Client: The target is Endoribonuclease ToxN, and the binder is a 75-residue minibinder.
Target sequence: MQNNGLSFFTVDSDYRNYLSSHDFRVPQKSSRPFTGIVFTVNGYCYYASLASPKPKHVSMNNSVDFIKIDEGNLGVINLNTMIPVPPSLLYDLNPVAMSTSTPEDLQYKNLIQDQLSWINQSHNKSVILKNATRLYYLIIKNKAKPKLKSRCCDFVKLEQKCLDYCGQKKIDFY
Starting binder sequence: SLKKYLKILGTSLEIQKSVIISMPEDFKKIKYEKVPEEDKDFYDFEIENYLSQKKNFIKLSEIYKKLEAELKRNN

Backbone model:
């Protein structure tokens, strides 16, 4: 299971805020889980946010940029707002280490475990990785329909901002 | 410090290795001459990006080995 699967992370708050100040689509919630790596290009490694299940997720359709986890029953993966993150700005979100102090904590831990298990099933992982690559191609080649383009982060701009941030903070990009 | 950089670079390499291992088996099965003309642009993008990822991984692995050797000489 280890070594060849997708993992969960949270993203450094200063970096996430820096990116969101340049693109409002970047997820801002401090505890927002991300999964990755979903896509790599020119040394940039991309991570996609997850959302907890909401009733509306069940009725939504899958698309290149939006993946329902277990038919929406376990939430969704938002590839449209995937972001490049240097490795040193990631923090592991390991469900084994998550709190069980309250019923809400236990419920969230179970959700994270179930999401992680689902995304690492071979077929599901393949779809996630293929969609991330396809989405990036559509955006940077200007082949996405206007609505899809408007939902997606400006990947090229965020890559430049990632590089700028690393230079300012003296963080090795690689 | 050199030790800190090696730890960060090592983490990055493990993550990139995971992505490379899980790249689609479909690239290995598809003959390019059989790809419809309208799909060749995307297929070319996928192949070139996959090769670029492998090149980056190899470059970083070589950098890691050199820095690791340098750390051992200085200790």
């Amino acid at each position: 299971m280890q070594n060849n699967g997708l993992s969960f992370f949270t993203v450094d708050s200063d970096y996430r805020n820096y990116l969101s100040s340049h693109d409002f689509r970047v997820p801002q919630k401090s505890s927002r889980p991300f999964t990755g790596i979903v896509f790599t290009v020119n040394g940039y490694c991309y991570y996609a946010s997850l959302a907890s299940p909401k009733p509306k997720h069940v009725s939504m359709n899958n698309s290149v940029d939006f993946i329902k986890i277990d038919e929406g029953n376990l939430g969704v993966i938002n590839l449209n707002t995937m972001i490049p993150v240097p490795p040193s700005l990631l923090y592991d979100l390991n469900p084994v280490a998550m709190s069980t102090s309250t019923p809400e904590d236990l419920q969230y831990k179970n959700l994270i475990q179930d999401q992680l298990s689902w995304i690492n099933q071979s077929h599901n992982k393949s779809v996630i990785l293929k969609n991330a690559t396809r989405l990036y191609y559509l955006i940077i080649k200007n082949k996405a329909k206007p609505k899809l383009k408007s939902r997606c982060c400006d990947f090229v701009k965020l890559e430049q901002k990632c590089l700028d941030y690393c230079g300012q903070k003296k963080i090795d990009f690689y | 410090s050199l030790k800190k950089y090696l730890k960060i670079l090592g983490t990055s390499l493990e993550i990139q290795k995971s992505v490379i291992i899980s790249m689609p088996e479909d690239f290995k099965k598809i003959k390019y001459e059989k790809v419809p003309e309208e799909d060749k642009d995307f297929y070319d993008f996928e192949i070139e990006n996959y090769l670029s990822q492998k090149k980056n991984f190899i470059k970083l692995s070589e950098i890691y080995k050199k820095l690791e050797a340098e750390l051992k000489r200085n200790n």
The structures and the binding effects discussed here are all computed; none of them is measured. Characterise the predicted binding outcome of S22->T + E46->Y + L60->Y, where position 22 is on the binder's first helix and 46 and 60 are on its second.

Consultant: Greatly improved binding, by prediction, so this design becomes the reference. S22 has no lasting contact with the target, whereas T22 hydrogen-bonds to target K125 and packs against K125, S126 and L129. Y46 packs on target T133, which E46 only grazes. Y60 touches target Y174 more lightly than L60 does. The pose also shifts, bringing binder I15 against target F9 and Y47. Threonine's extra methyl group may help at 22, but the three mutations come together and none can claim the gain.

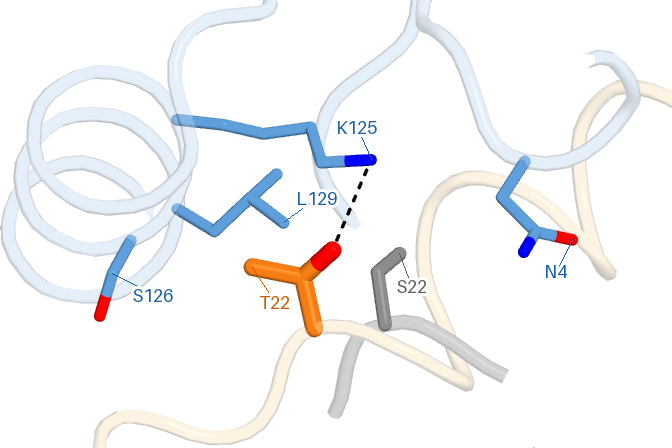
Close-up of S22->T, with the old side chain gray, the new one orange, and target residues N4, K125, S126 and L129 blue. Here and below, any dashes link polar atoms that lie close in one sampled model; the text counts only contacts that most of the models share.

Client: Next, T22->K + Q53->E, one mutation on each helix. Is the predicted binding to the target going down?

Consultant: Yes, it is predicted to go down, and the reference stays as it is. K22 keeps some packing on target K125 but loses the hydrogen bond, along with S126 and L129. Two positive charges now sit close together, which probably costs something. On the second helix, Q53 hydrogen-bonds to the backbone of target F39 and packs on that residue; E53 only packs on target T40. The pose shifts too, so the two effects can't be separated.

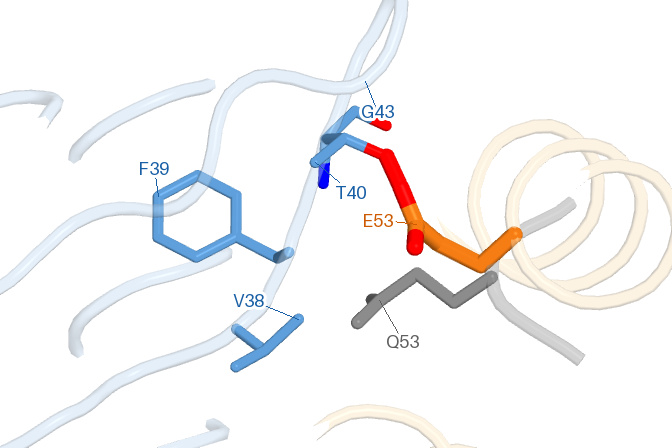
Close-up of Q53->E, with target residues V38, F39, T40 and G43.

Client: Report the expected binding outcome of Q53->N, alone, relative to the reference.

Consultant: Likely improved relative to the reference, and N53 is carried forward. The hydrogen bond to the backbone of target F39 gives way to one with target T40, while binder V19 gains packing on F39. Asparagine is the shorter amide, and that size may suit this spot better. Still, one hydrogen bond replaces another, so the contacts explain the gain only in part.

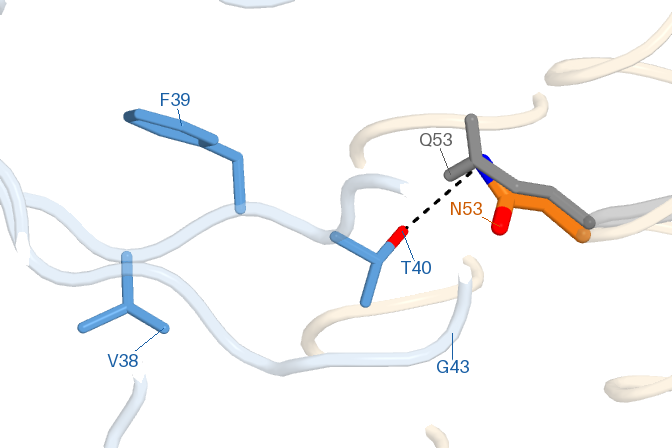
Close-up of Q53->N, with target residues V38, F39, T40 and G43.

Client: Characterise the predicted binding outcome of F42->L + N53->D, both on the second helix.

Consultant: Severely impaired binding, by prediction, so both are dropped. In the reference, F42 packs across target K130, T133, R134 and Y137, and N53 hydrogen-bonds to target T40. The model of the new design is too uncertain to show what L42 and D53 do instead. Leucine lacks the aromatic ring and aspartate adds a charge; either change could hurt, and this design doesn't say which matters more.

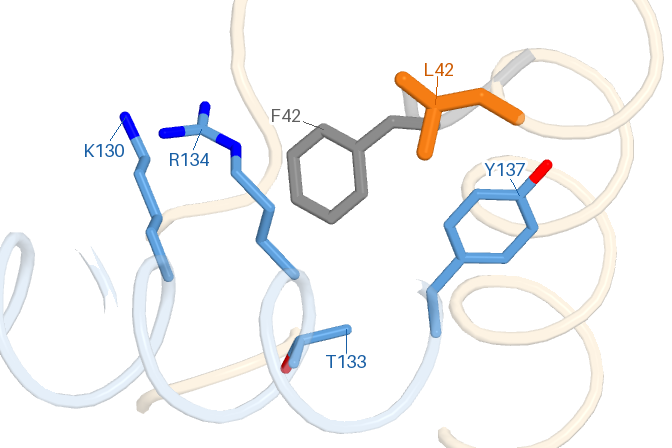
Close-up of F42->L, with target residues K130, T133, R134 and Y137.

Client: With E14->R + Q16->L on the first helix, does the predicted binding go down?

Consultant: No, it is predicted to go up instead, and the pair joins the reference. E14 merely brushes target N3, while R14 forms a salt bridge with target D92. Q16 gives up a hydrogen bond to target Y174, and L16 packs on target T40. Binder S18 also gains packing on target G5, and N53 adds a hydrogen bond to the backbone of T40. Opposite charges at 14 and D92 offer a plausible reason, though the share due to L16 is unknown.

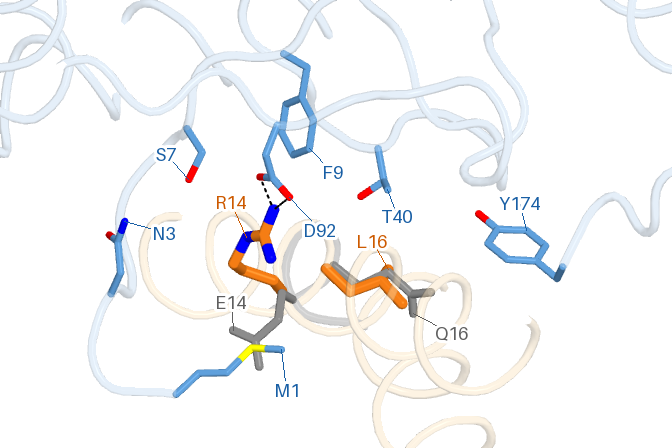
Close-up of E14->R and Q16->L, with target residues M1, N3, S7, F9, T40, D92 and Y174.

Client: Report the expected outcome of G10->F + F42->M + F45->V, the first on helix 1 and the others on helix 2.

Consultant: Likely far weaker binding than the reference, which stays unchanged. Position 10 has no lasting target contact with either residue. M42 keeps target T133, R134 and Y137 but loses K130. F45 packs on target T133, Y136 and Y137, and V45 retains only Y137. Losing two aromatic rings from this patch probably weakens the packing, but the three mutations aren't separated.

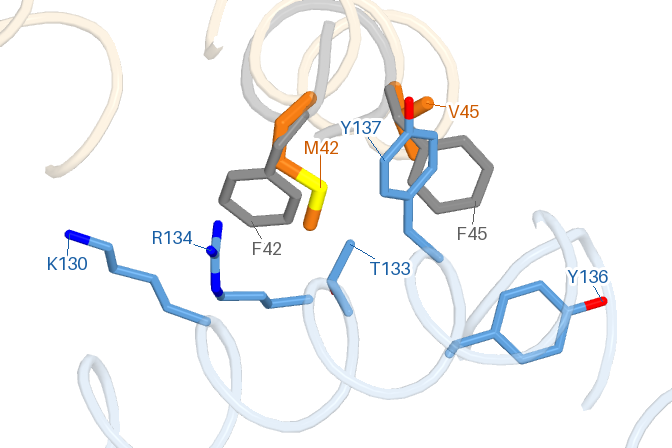
Close-up of F42->M and F45->V, with target residues K130, T133, R134, Y136 and Y137.

Client: Characterise the predicted binding outcome of Y5->K + S18->A, both on the first helix.

Consultant: Impaired binding, by prediction; neither mutation is kept. Y5 packs on target Y174 and hydrogen-bonds to its backbone, and K5 holds no steady contact at all. A18 still packs on target G5 but loses L6. Binder L16 and V19 also lose their packing on target T40 and F39. Lysine has no aromatic ring to offer Y174, a likely part of the loss, although S18->A may contribute.

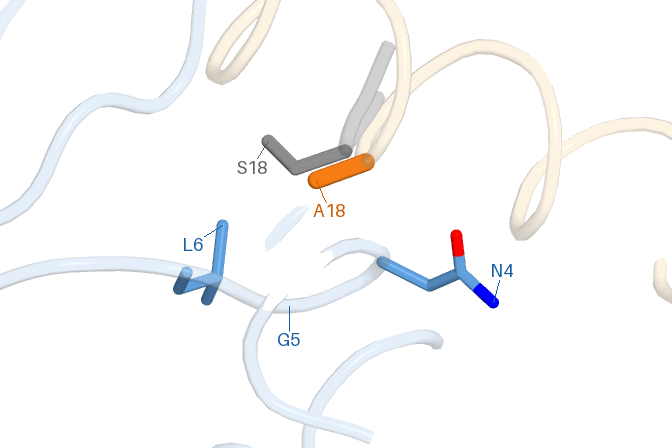
Close-up of S18->A, with target residues N4, G5 and L6.

Client: And Y5->K + S52->T, with 52 on the second helix: is the predicted binding going down?

Consultant: Yes, it is predicted to go down, and the reference stands. K5 again loses both the packing and the hydrogen bond to target Y174. T52 picks up packing on target V41, where S52 has no steady partner. Some first-helix contacts move as well: S18 swaps its packing on target G5 for a hydrogen bond to the backbone of N4. The new contact at 52 evidently doesn't make up for the rest.

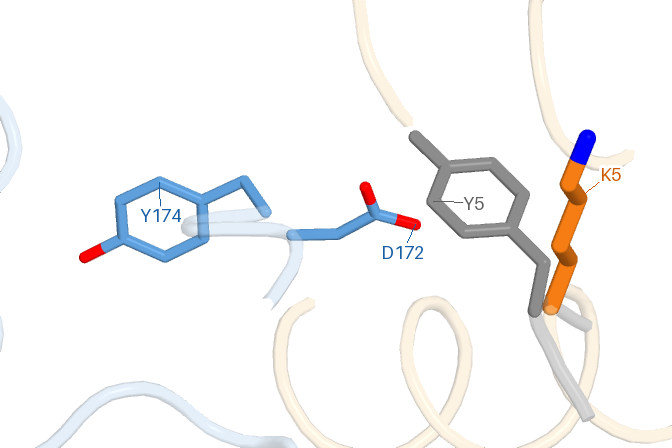
Close-up of Y5->K in the design that also carries S52->T, with target residues D172 and Y174.

Client: Report the expected binding outcome of Y5->K by itself, relative to the reference.

Consultant: Likely impaired relative to the reference, so Y5 stays. Here the mutation is isolated, and the same contacts with target Y174 disappear. Binder T22 also loses its hydrogen bond to target K125. The simplest inference is that a flexible charged chain can't replace tyrosine's aromatic packing.

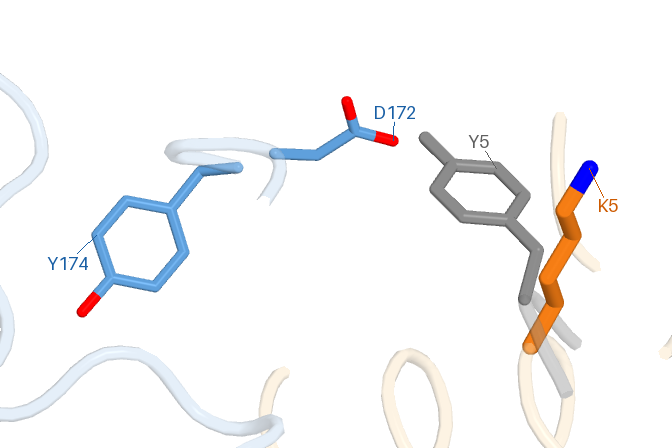
Close-up of Y5->K as a single mutation, with target residues D172 and Y174.

Client: Characterise the predicted binding outcome of I15->V + F42->V + N49->A, the first on helix 1 and the others on helix 2.

Consultant: Severely impaired binding, by prediction, and nothing is carried forward. I15 packs on target F9, V38, F39 and C45; V15 loses V38 and C45 but reaches G36. V42 keeps target R134 and Y137 and loses K130 and T133. N49 hydrogen-bonds to the backbone of target N42, which alanine's side chain cannot do. All three replacements are smaller, so lost packing is a fair inference, with no way to rank them.

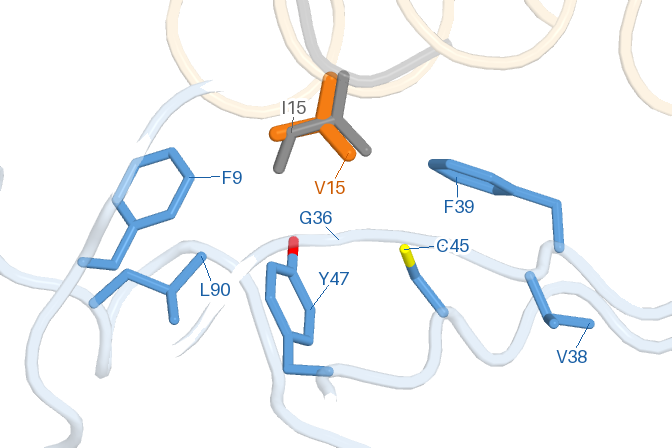
Close-up of I15->V, with target residues F9, G36, V38, F39, C45, Y47 and L90.

Client: For S12->D + D39->N + Y60->K, with 12 on helix 1 and the other two on helix 2, does the predicted binding go down?

Consultant: Yes, it is predicted to go down, and by a lot; the reference is kept. In the reference, S12 and Y60 both pack on target Y174, while D39 scarcely meets R134. The new design has no reliable modelled pose, so its contacts can't be compared. Two charged side chains replacing neutral ones beside an aromatic residue may be unfavorable, but the mutations aren't tested apart.

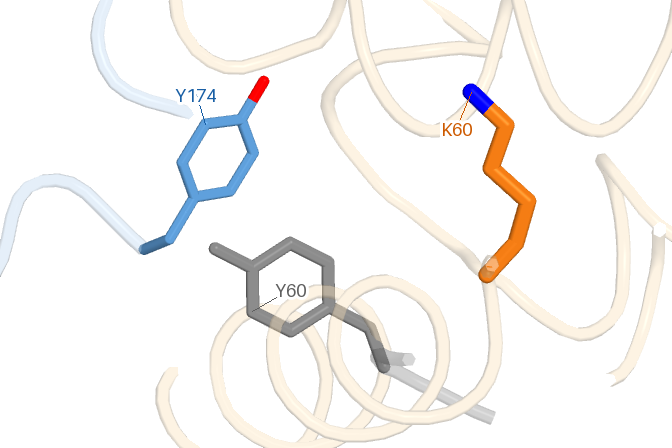
Close-up of Y60->K, with the variant laid onto the earlier design's pose and target residue Y174 shown.

Client: Report the expected outcome of I15->Y + D41->V, on the first and second helix respectively.

Consultant: Likely far weaker than the reference, so both are rejected. Y15 gains hydrogen bonds to the backbone of target I37 and V38 but loses packing on F9 and F39. D41 has a salt bridge with target K143; uncharged V41 can't form one and packs on Y137 instead. The R14 salt bridge with target D92 goes as well. Lost charge pairing is a reasonable part of the explanation, but the bulkier residue at 15 may matter too.

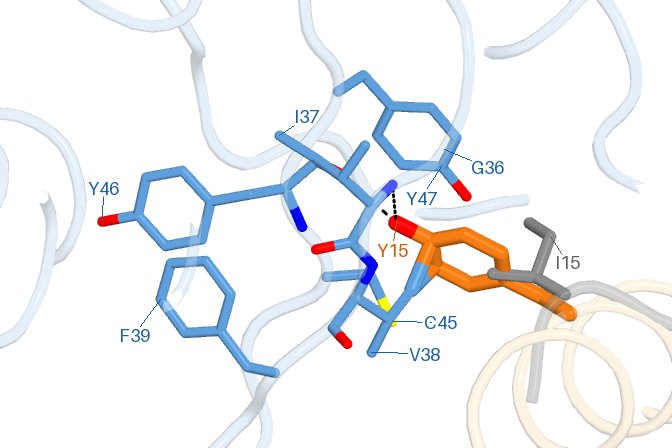
Close-up of I15->Y, with target residues G36, I37, V38, F39, C45, Y46 and Y47.

Client: Characterise the predicted binding outcome of S52->T alone.

Consultant: Essentially unchanged binding, by prediction, and the reference keeps S52. The serine has no steady target contact, and the threonine makes only a slight one with target G43. A single added methyl group at the edge of the contacts would be expected to matter little.

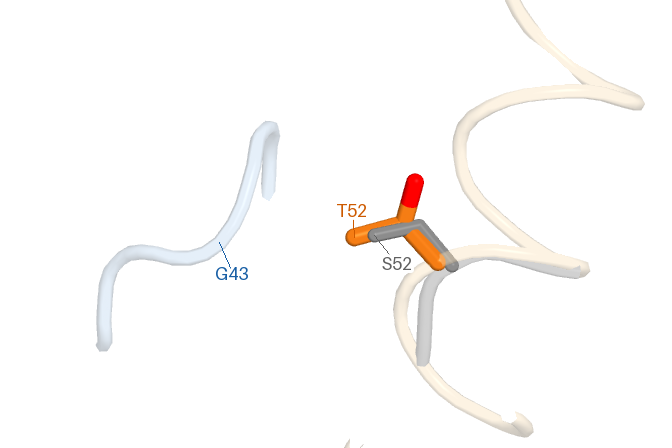
Close-up of S52->T, with target residue G43.

Client: Now Y5->I + V19->M, both on the first helix. Is the predicted binding going down?

Consultant: Yes, it is predicted to go down sharply, and neither is adopted. I5 loses the packing on target Y174 and the hydrogen bond to its backbone. M19 keeps target F39, gains V38 and loses L129. Elsewhere, the R14 salt bridge with D92 disappears. Isoleucine is hydrophobic but has neither a ring nor a polar group, which may explain why it can't stand in for Y5; the share due to M19 stays open.

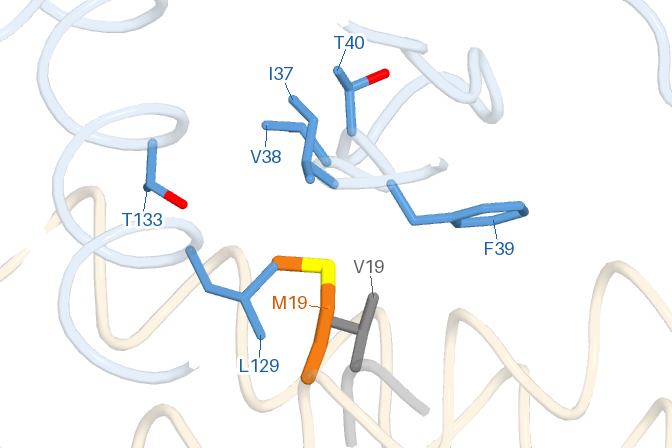
Close-up of V19->M, with target residues I37, V38, F39, T40, L129 and T133.

Client: Report the expected binding outcome of I21->M + D39->S, one on each helix, relative to the reference.

Consultant: Likely comparable to the reference, which is left as it is. M21 still packs on target N4, as I21 does. D39 has only a faint contact with target R134, and S39 has none. Swapping one hydrophobic side chain for another at 21 probably preserves what matters there.

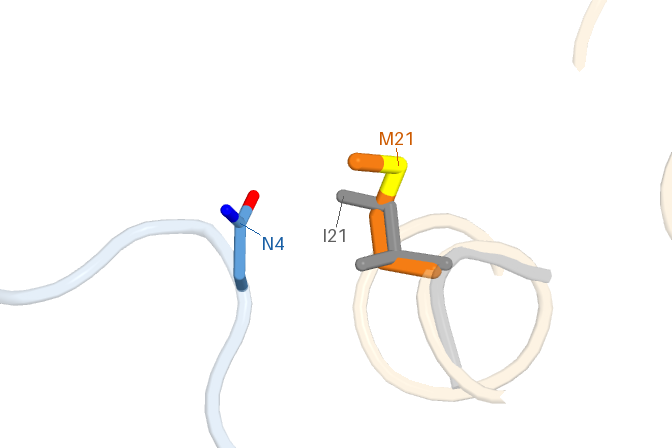
Close-up of I21->M, with target residue N4.

Client: Characterise the predicted binding outcome of R14->D + S18->N on the first helix.

Consultant: Impaired binding, by prediction, so R14 and S18 remain. D14 loses the salt bridge with target D92 and only skims N3. N18 keeps target G5, loses L6, and gains packing and a hydrogen bond with K125. Binder K7 forms a new salt bridge with D92, but the total still falls. Placing a negative charge where a positive one pairs with D92 is a likely cost, though N18 could share the blame.

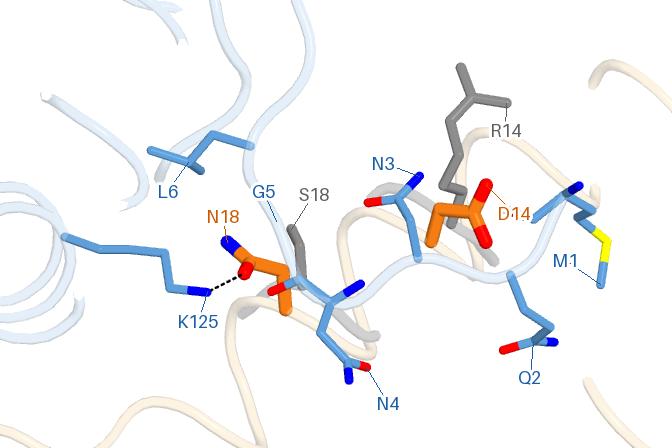
Close-up of R14->D and S18->N, with target residues M1, Q2, N3, N4, G5, L6 and K125.

Client: With Y60->L alone, on the second helix, does the predicted binding go down?

Consultant: Yes, it is predicted to go down, and Y60 stays. Both residues pack on target Y174, so the direct contact doesn't explain much. Around it, binder L16 moves its packing from target T40 to F39, and S18 loses G5. An aromatic side chain may simply suit Y174 better than an aliphatic one.

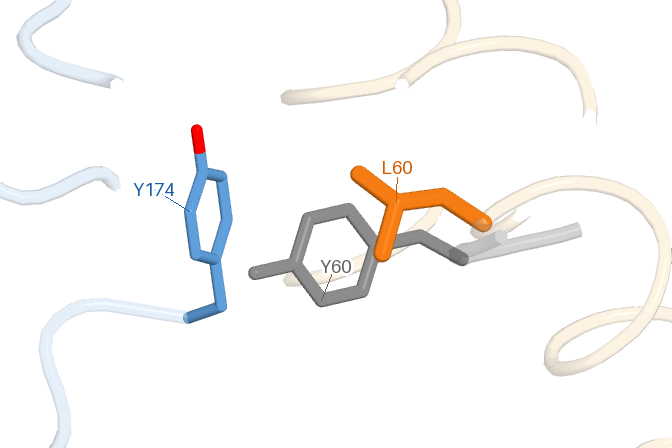
Close-up of Y60->L, with target residue Y174.

Client: Report the expected outcome of T11->F, alone on the first helix, relative to the reference.

Consultant: Likely impaired relative to the reference, so T11 is retained. T11 packs on target F9, and F11 packs on D92 instead. A large hydrophobic ring against a charged aspartate looks like a poor exchange for a compact contact with a hydrophobic residue.

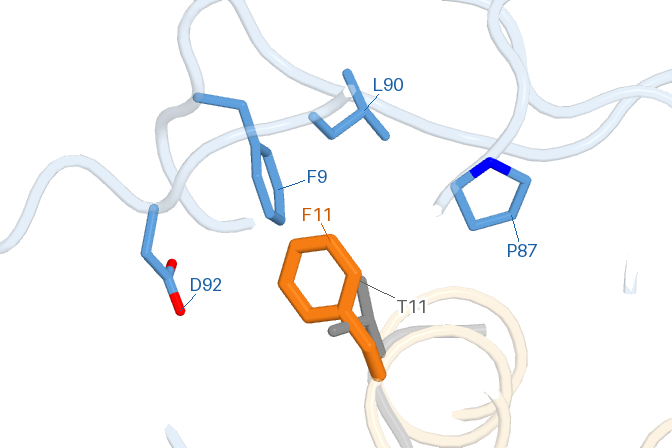
Close-up of T11->F, with target residues F9, P87, L90 and D92.

Client: Which design is the best overall, and what does it carry?

Consultant: It is the design reached with E14->R + Q16->L, which also holds S22->T, E46->Y, L60->Y and Q53->N. Its predicted binding is far better than that of the starting design.
Final binder sequence: SLKKYLKILGTSLRILKSVIITMPEDFKKIKYEKVPEEDKDFYDFYIENYLSNKKNFIKYSEIYKKLEAELKRNN

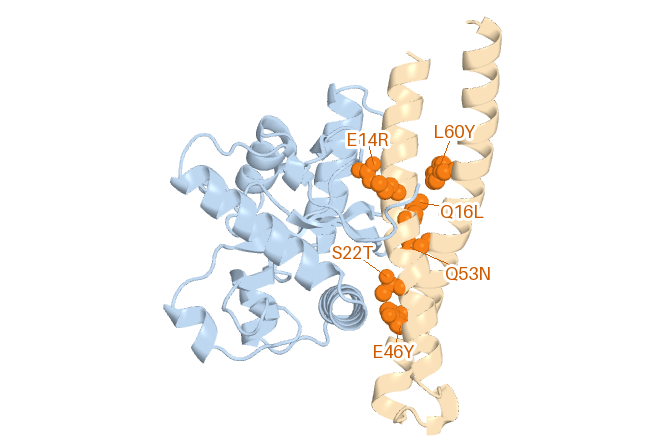
The whole final complex, with the target pale blue, the binder pale orange, and the side chains that differ from the start as orange spheres.

Client: What does this target want from a binder?

Consultant: The predictions favor aromatic side chains at both ends of the interface. Y5 and Y60 meet target Y174, and single mutations support each: lysine is worse at 5, and leucine is worse at 60. F42 and F45 cover the target helix around K130, T133, R134, Y136 and Y137. Every smaller or non-aromatic replacement tried there sits in a much weaker design, though always alongside other mutations.

Between these ends, the first helix needs side chains that fit closely. I15 packs among target F9, V38, F39 and C45, and both valine and tyrosine appear there only in much weaker designs, again in company. T11 should stay small, since phenylalanine alone is worse. At 53, a neutral amide is favored, with asparagine better than glutamine; the acidic versions fare worse, but never alone.

Charge should complement the target. The predictions favor a positive residue at 14, facing D92, and a negative one at 41, facing K143, though neither is isolated. They also suggest avoiding a positive charge at 22, near K125, where threonine fits well. Position 52 tolerates a small change, and 21 appears to accept methionine, so there is less to gain or lose at those two.